# Mutating a minibinder against ribosomal protein bS20

The target was small ribosomal subunit protein bS20 from Natranaerobius thermophilus.

Target sequence: MPNIKSAKKRVRVTRKKTLRNKHVKTMVKTAIKKFELALQNEDVETAREELKNATKTIDKAVSKGVIHKNNAARKKSRLTAKFNNIAS

Starting minibinder: YTIRQLLVFIRQDFTDMIGNIVDLLGGNVPDGAPPDSPDGKEHAEDLLDDIAEIANSMAKDAKAIKKLA

Modelled complex:
């Protein structure tokens, strides 16, 4: 690893941040799975609610620096497109 | 789902996968950390996990099309 002195402070924060980040990533995956399950069951009202929940969870992950905003935008776009594509 | 709806899902998943690959090649990391840092490497693993999950979704949709055909 390069001899970068400023990285010392970030190494200490990175360990605690890694545990938080894993939790946030799990919340995002869970929210997406709940939405996709509602789609699979063709339960439009549950899918609508879970889309809102997944969107909130993804946006929080961006604000916490856990996922990149471009990645988040793609996740949200994919879920929204799937919701709009089902018959209601 | 109809076959057309499933094909639209696959097209959307392919576009998303390309976006993840572009981010990997460009080294895009939250908070501007260097790509070769621990944070940058963790982000790259997240993008690869997303690629794998998208691939599984596409496979599921293709299998569903086969059942409808």
């Amino acid at each position: 690893m390069p001899n970068i002195k400023s990285a010392k402070k970030r190494v200490r924060v990175t360990r605690k941040k890694t545990l938080r980040n894993k939790h946030v990533k799990t919340m995002v995956k869970t929210a997406i799975k709940k939405f996709e399950l509602a789609l699979q069951n063709e339960d439009v009202e549950t899918a609508r609610e879970e889309l809102k929940n997944a969107t909130k969870t993804i946006d929080k992950a961006v604000s916490k620096g856990v996922i990149h905003k471009n990645n988040a935008a793609r996740k949200k776009s994919r879920l929204t497109a799937k919701f709009n594509n089902i018959a209601s | 789902y109809t076959i057309r709806q499933l094909l639209v899902f696959i097209r959307q998943d392919f576009t998303d996968m390309i976006g993840n690959i572009v981010d990997l090649l460009g080294g895009n990391v939250p908070d501007g950390a260097p790509p070769d840092s621990p944070d940058g490497k963790e982000h790259a693993e997240d993008l690869l996990d997303d690629i794998a999950e998208i691939a599984n979704s596409m496979a599921k949709d293709a299998k569903a099309i086969k059942k409808l055909a």

Every structure and effect on binding described here was computed, so each is a model's plausible guess and not a measurement.

## The second helix and the target's Asn71 and Lys75

The first variant combined three binder mutations: Asp39 to Ser in the loop, and Asp50 to Glu and Ile54 to Thr in the second helix. Asp39 had grazed the target's Thr14 and Lys17, Asp50 had formed a hydrogen bond with its Asn71 and a salt bridge with its Lys75, and Ile54 had made no lasting contact.

Predicted binding improved, and this variant became the template, the design on which further mutations were made. Glu50 kept the salt bridge but not the hydrogen bond, while Ser39 and Thr54 had no consistent partners. The longer glutamate may have reached the lysine more comfortably, though no mutation could be credited individually.

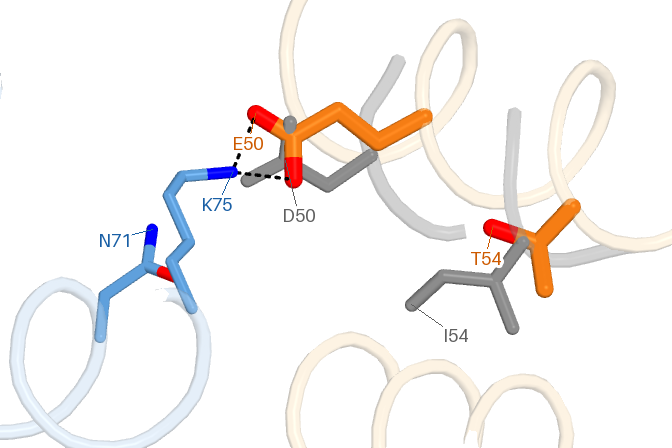
Asp50 to Glu and Ile54 to Thr, with old side chains in gray, new ones in orange, and the target's Asn71 and Lys75 in blue. In every panel, a dashed line is a polar contact in that particular model; the description keeps to bonds found in a majority of the models.

Leu47 to Phe enlarged a binder side chain that only brushed the target's Asn71. The variant was predicted to bind worse and was set aside. The ring made no more contact than leucine had, and the binder's Gln5 and Val8 lost contacts with the target's Asn85, suggesting that the added bulk nudged the first helix.

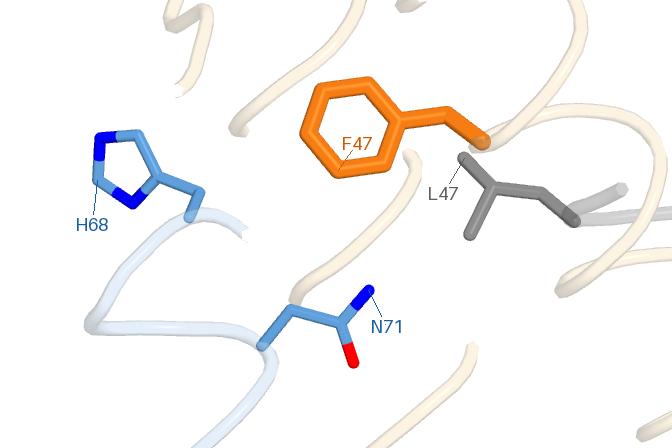
Leu47 to Phe beside the target's His68 and Asn71.

## The first helix and the target's Arg74 and Arg78

Asp13 to Met, Asp16 to Ser and Asp23 to Asn neutralized a stripe of acids on the binder's first helix. Asp13 had formed salt bridges with the target's Arg78 and Lys82. Asp16 and Asp23 had both paired with its Arg74, and Asp16 also lay against Arg78.

By the model, this variant was far less likely to bind, and it had no reliable placement on the target. Removing negative charge opposite such a basic surface was a likely cause.

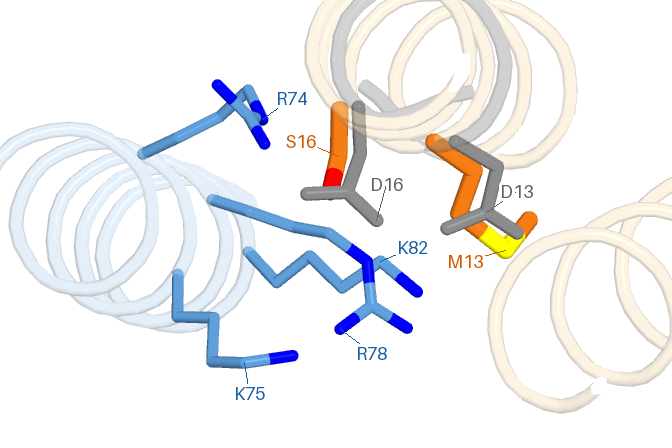
Asp16 to Ser and Asp13 to Met, overlaid on the template's pose near the target's Arg74, Lys75, Arg78 and Lys82.

The next variant carried Asp16 to Ser alone, changing only the acid that met both of those target arginines. Predicted binding was greatly reduced, again without a convincing complex. This mutation was therefore damaging by itself, probably because a short, neutral serine could neither fill the space against the arginines nor offset their charge.

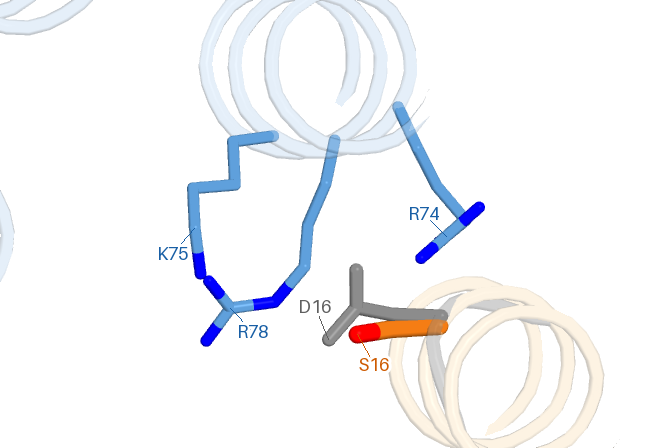
Asp16 to Ser, overlaid on the template's pose beside the target's Arg74, Lys75 and Arg78.

## The second helix and the target's Lys25

The binder's Asp46 rested against the target's Lys25 and formed a salt bridge with it. Changing Asp46 to Pro was predicted to be strongly deleterious, and the model could not settle on a bound arrangement. Proline removed the charge and, lacking a backbone amide hydrogen, may also have distorted the helix.

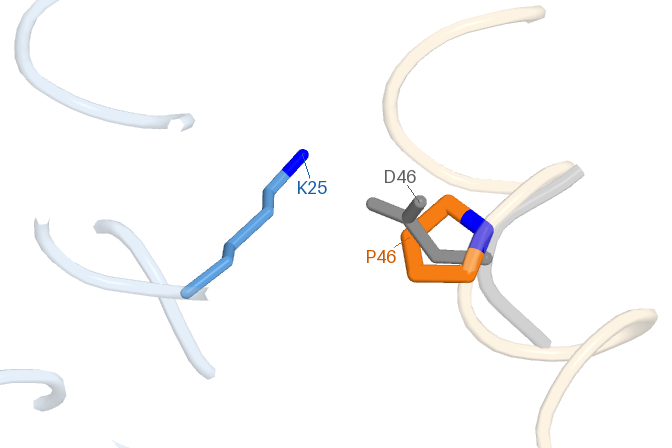
Asp46 to Pro, overlaid on the template's pose opposite the target's Lys25.

Asp46 to Ala trimmed the same lysine partner to a methyl group. This variant was predicted to bind far worse, with no dependable pose. Because alanine suits helices well, the result pointed to the lost side-chain interaction as a sufficient problem.

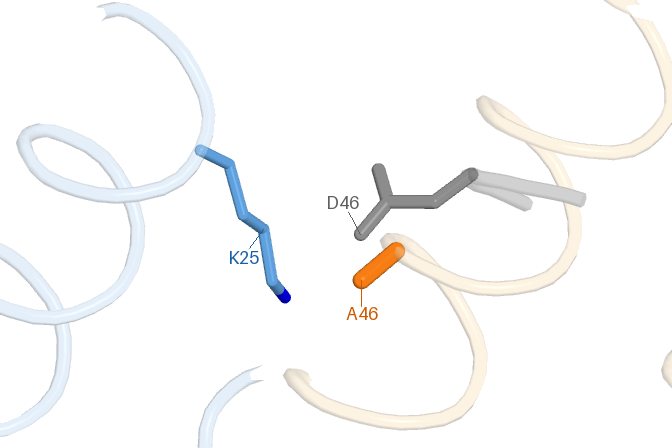
Asp46 to Ala opposite the target's Lys25.

Asp46 to Met replaced that salt-bridging acid with a long, flexible, neutral side chain. Predicted binding was reduced, though less severely than with proline or alanine. Met46 still lay against the target's Lys25, so packing seemed to make up for part of the lost attraction. The template kept its aspartate.

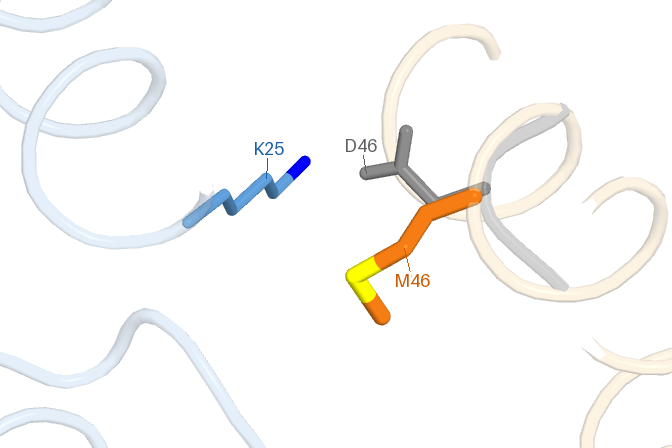
Asp46 to Met alongside the target's Lys25.

## Along the target's C-terminal helix

Phe9 to Asp put a charge on the binder's first helix where a ring had leaned on the target's Lys82 and Asn85. The model rated this variant less likely to bind. Asp9 gained a salt bridge and a backbone hydrogen bond with the target's Arg78, but the binder's Tyr1 and Gln5 lost contacts with the target's Ile86 and Asn85. A new charge pair apparently could not replace the ring's support for this end of the interface.

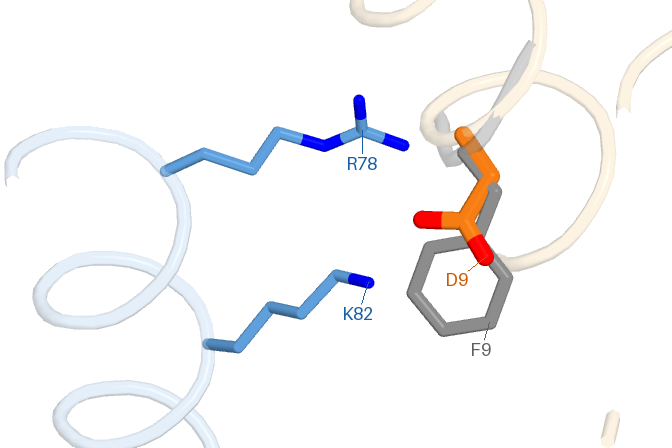
Phe9 to Asp near the target's Arg78 and Lys82, with the old binder overlaid on the new pose.

Gly19 to Asn added a side chain where the binder only skimmed the target's Arg74. Predicted binding fell sharply, and no trustworthy complex emerged. Glycine's slight contact did not explain so large an effect, but its small size may have left room for the arginine to reach neighboring binder residues.

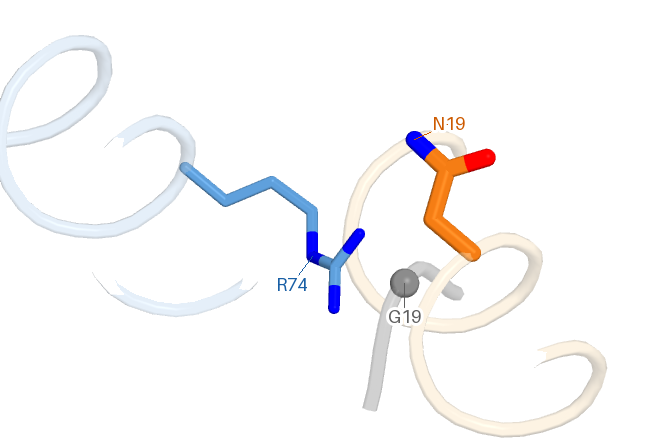
Gly19 to Asn next to the target's Arg74.

Asn20 to Tyr, Leu47 to His and Glu50 to Tyr brought rings to both binder helices. Asn20 had hydrogen-bonded to the target's Arg74, Leu47 had lightly touched its Asn71, and Glu50 had paired with its Lys75. The combination was predicted to be highly deleterious and could not be positioned with confidence. Crowding and lost polar contacts were both plausible causes, with no way to divide the blame.

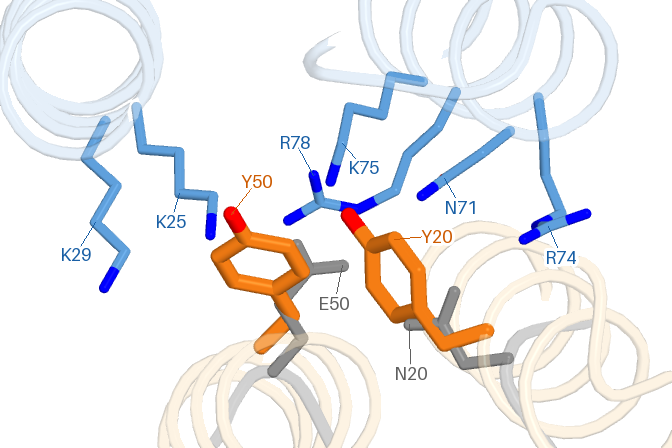
Glu50 to Tyr and Asn20 to Tyr, overlaid on the template's pose among target residues including Asn71, Arg74 and Lys75.

Gly19 to Tyr placed a large aromatic group at the binder's glancing contact with the target's Arg74. By the model, binding became much less likely, and the pose was uncertain. With asparagine and tyrosine faring alike despite their different chemistry, lack of space was the simplest inference.

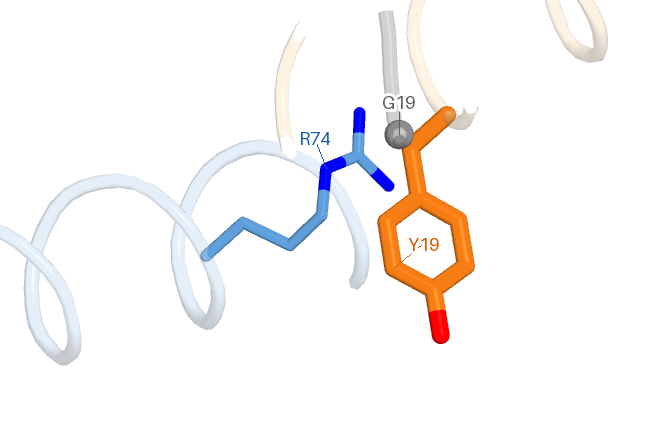
Gly19 to Tyr next to the target's Arg74.

## The binder's N-terminal end

Tyr1 to Pro changed the binder's first residue, which in the template hydrogen-bonded to the backbone of the target's Leu39 and Gln40 and rested on its Ile86. The variant was predicted to bind better and became the template. Pro1 sat against the target's Glu42, while the binder's Phe9 now reached Ile86. The compact proline may have let that ring settle into a hydrophobic contact worth more than the lost hydrogen bonds.

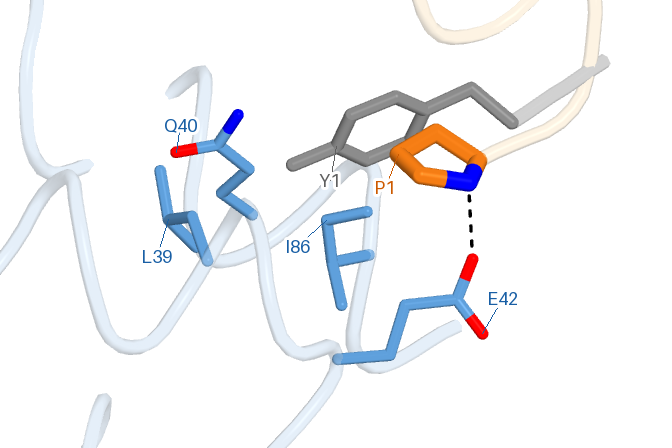
Tyr1 to Pro with the target's Leu39, Gln40, Glu42 and Ile86.

Gln12 to Ile replaced a polar binder residue lying against the target's Ala81 and Lys82. The mutation was predicted to be beneficial and was carried forward into the template. Ile12 kept both contacts and added the target's Arg78, probably because a nonpolar side chain suited alanine and the hydrocarbon stems of lysine and arginine.

Contacts also shifted elsewhere. The target's Arg74 lost its salt bridge with the binder's Asp16 but gained a hydrogen bond to the backbone of Gly19. The binder's Pro38 and His43 came to rest on the target's Val66 and His68, respectively.

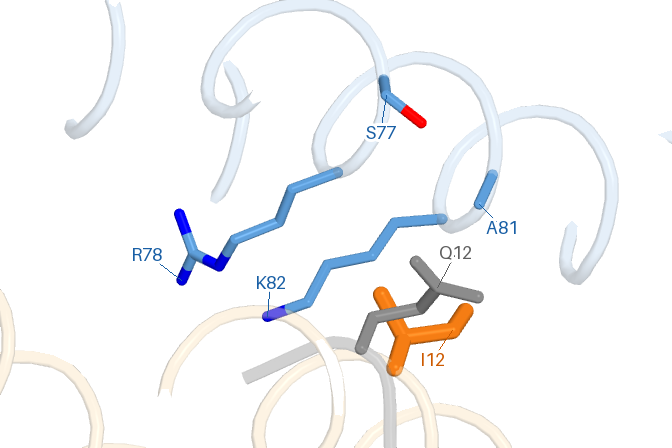
Gln12 to Ile among the target's Ser77, Arg78, Ala81 and Lys82.

## Across the helices and the connecting loop

Phe9 to Asp, Ile12 to His and Gly19 to Asn came together on the binder's first helix. Phe9 by now touched the target's Leu39, Lys82, Asn85 and Ile86, Ile12 covered the patch around its Ala81, and Gly19 bonded to its Arg74. Predicted binding dropped steeply, leaving no well-defined complex. The mutations at positions 9 and 19 had each been unfavorable on an earlier template, so this said little about histidine at 12.

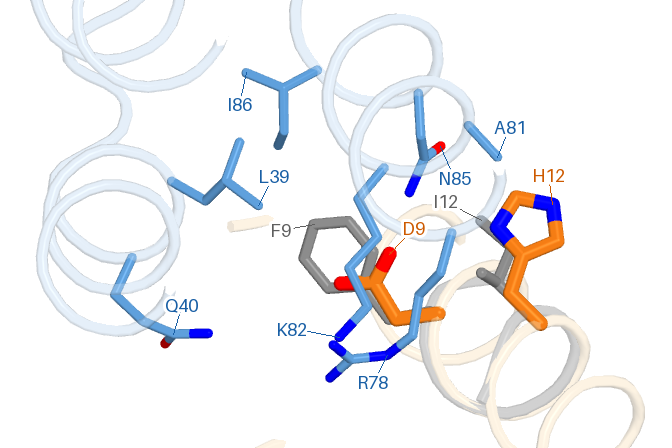
Phe9 to Asp and Ile12 to His, overlaid on the template's pose near target residues including Leu39, Ala81, Lys82 and Ile86.

Another variant joined Gln5 to His, Asp16 to Glu and Pro38 to Leu. The binder's Gln5 had packed and hydrogen-bonded with the target's Asn85, and Asp16 had lain against the target's Arg74 and Arg78. Pro38 had nestled against the target's Val66 and His68, with a backbone hydrogen bond to the latter.

This variant was predicted to bind much worse. Glu16 gained a salt bridge with Arg78, but His5 retained only a backbone hydrogen bond, Leu38 lost His68, and Gly19 lost its bond to Arg74. Together, those losses seemed to outweigh the added charge pair.

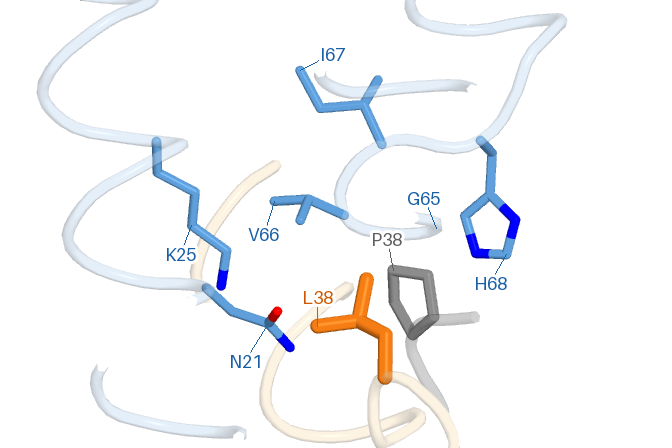
Pro38 to Leu near target residues including Gly65, Val66, Ile67 and His68.

Pro1 to Arg, Leu47 to Tyr and Ser57 to Trp each added bulk to the binder. Pro1 had sat against the target's Glu42 and Ile86, while Leu47 had only grazed its Asn71, and Ser57 its Arg78 and Lys82. The model judged binding far less likely. The binder adopted a different pose, in which Arg1 and Trp57 had no stable partners and Tyr47 just reached the target's His68. The larger side chains may not have fitted the earlier arrangement.

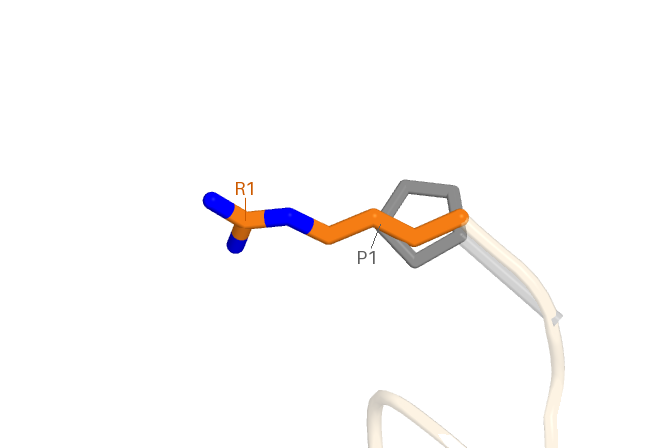
Pro1 to Arg, with the old binder overlaid on the new pose and no target residue near enough to draw.

Val8 to Asn, Asp36 to Thr and His43 to Leu spanned both binder helices and the loop. Val8 had touched the target's Asn85, Asp36 had formed a salt bridge with its Lys17, and His43 had leaned on its His68.

Predicted binding was essentially unchanged, and the template stayed as it was. Asn8 added a hydrogen bond to Asn85 and Leu43 preserved the packing, while Thr36 let go of Lys17 and Gly19 lost its bond to the target's Arg74. Either gains and losses canceled, or these contacts mattered little.

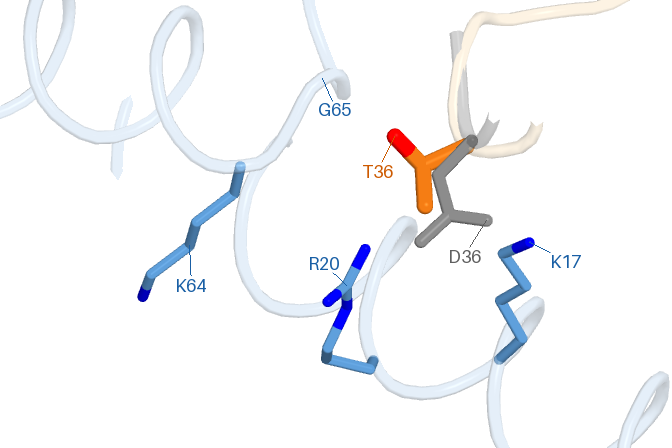
Asp36 to Thr with the target's Lys17, Arg20, Lys64 and Gly65.

## The interface as a whole

The best design carried Tyr1 to Pro, Gln12 to Ile, Asp39 to Ser, Asp50 to Glu and Ile54 to Thr. It was predicted to bind far better than the starting minibinder, and its interface was modeled with confidence.

Final sequence: PTIRQLLVFIRIDFTDMIGNIVDLLGGNVPDGAPPDSPSGKEHAEDLLDEIAETANSMAKDAKAIKKLA

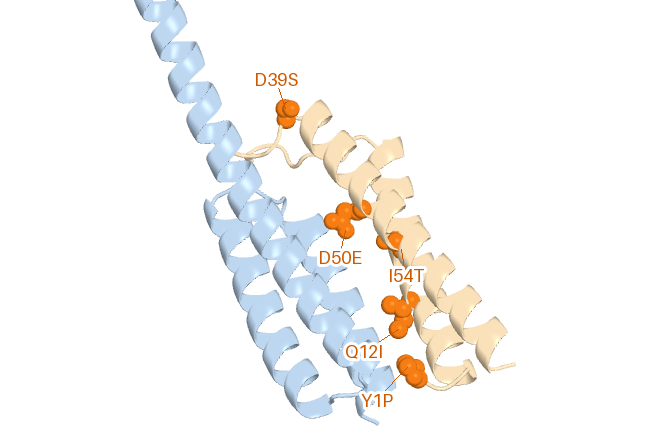
The final complex, with the target in pale blue, the binder in pale orange and the side chains that differ from the start as orange spheres.

The predictions favored a binder that met this basic target with well-placed acids: Asp13, Asp16 and Asp23 facing the target's Arg74, Arg78 and Lys82, Asp46 facing its Lys25, and Glu50 facing its Lys75. Single mutations gave the clearest support to Asp16 and Asp46. Toward the target's C-terminus, around Ala81 and Ile86, the model preferred nonpolar packing from a compact Pro1, an aromatic Phe9 and a branched Ile12. The binder's Gln5, Asn20 and Pro38 supplied hydrogen bonds and close contacts, though none was changed alone.

The changes to avoid, by these predictions, were adding a side chain at binder position 19, putting a ring at 47, neutralizing 16 or 46, and trading the packing of Phe9 for another salt bridge.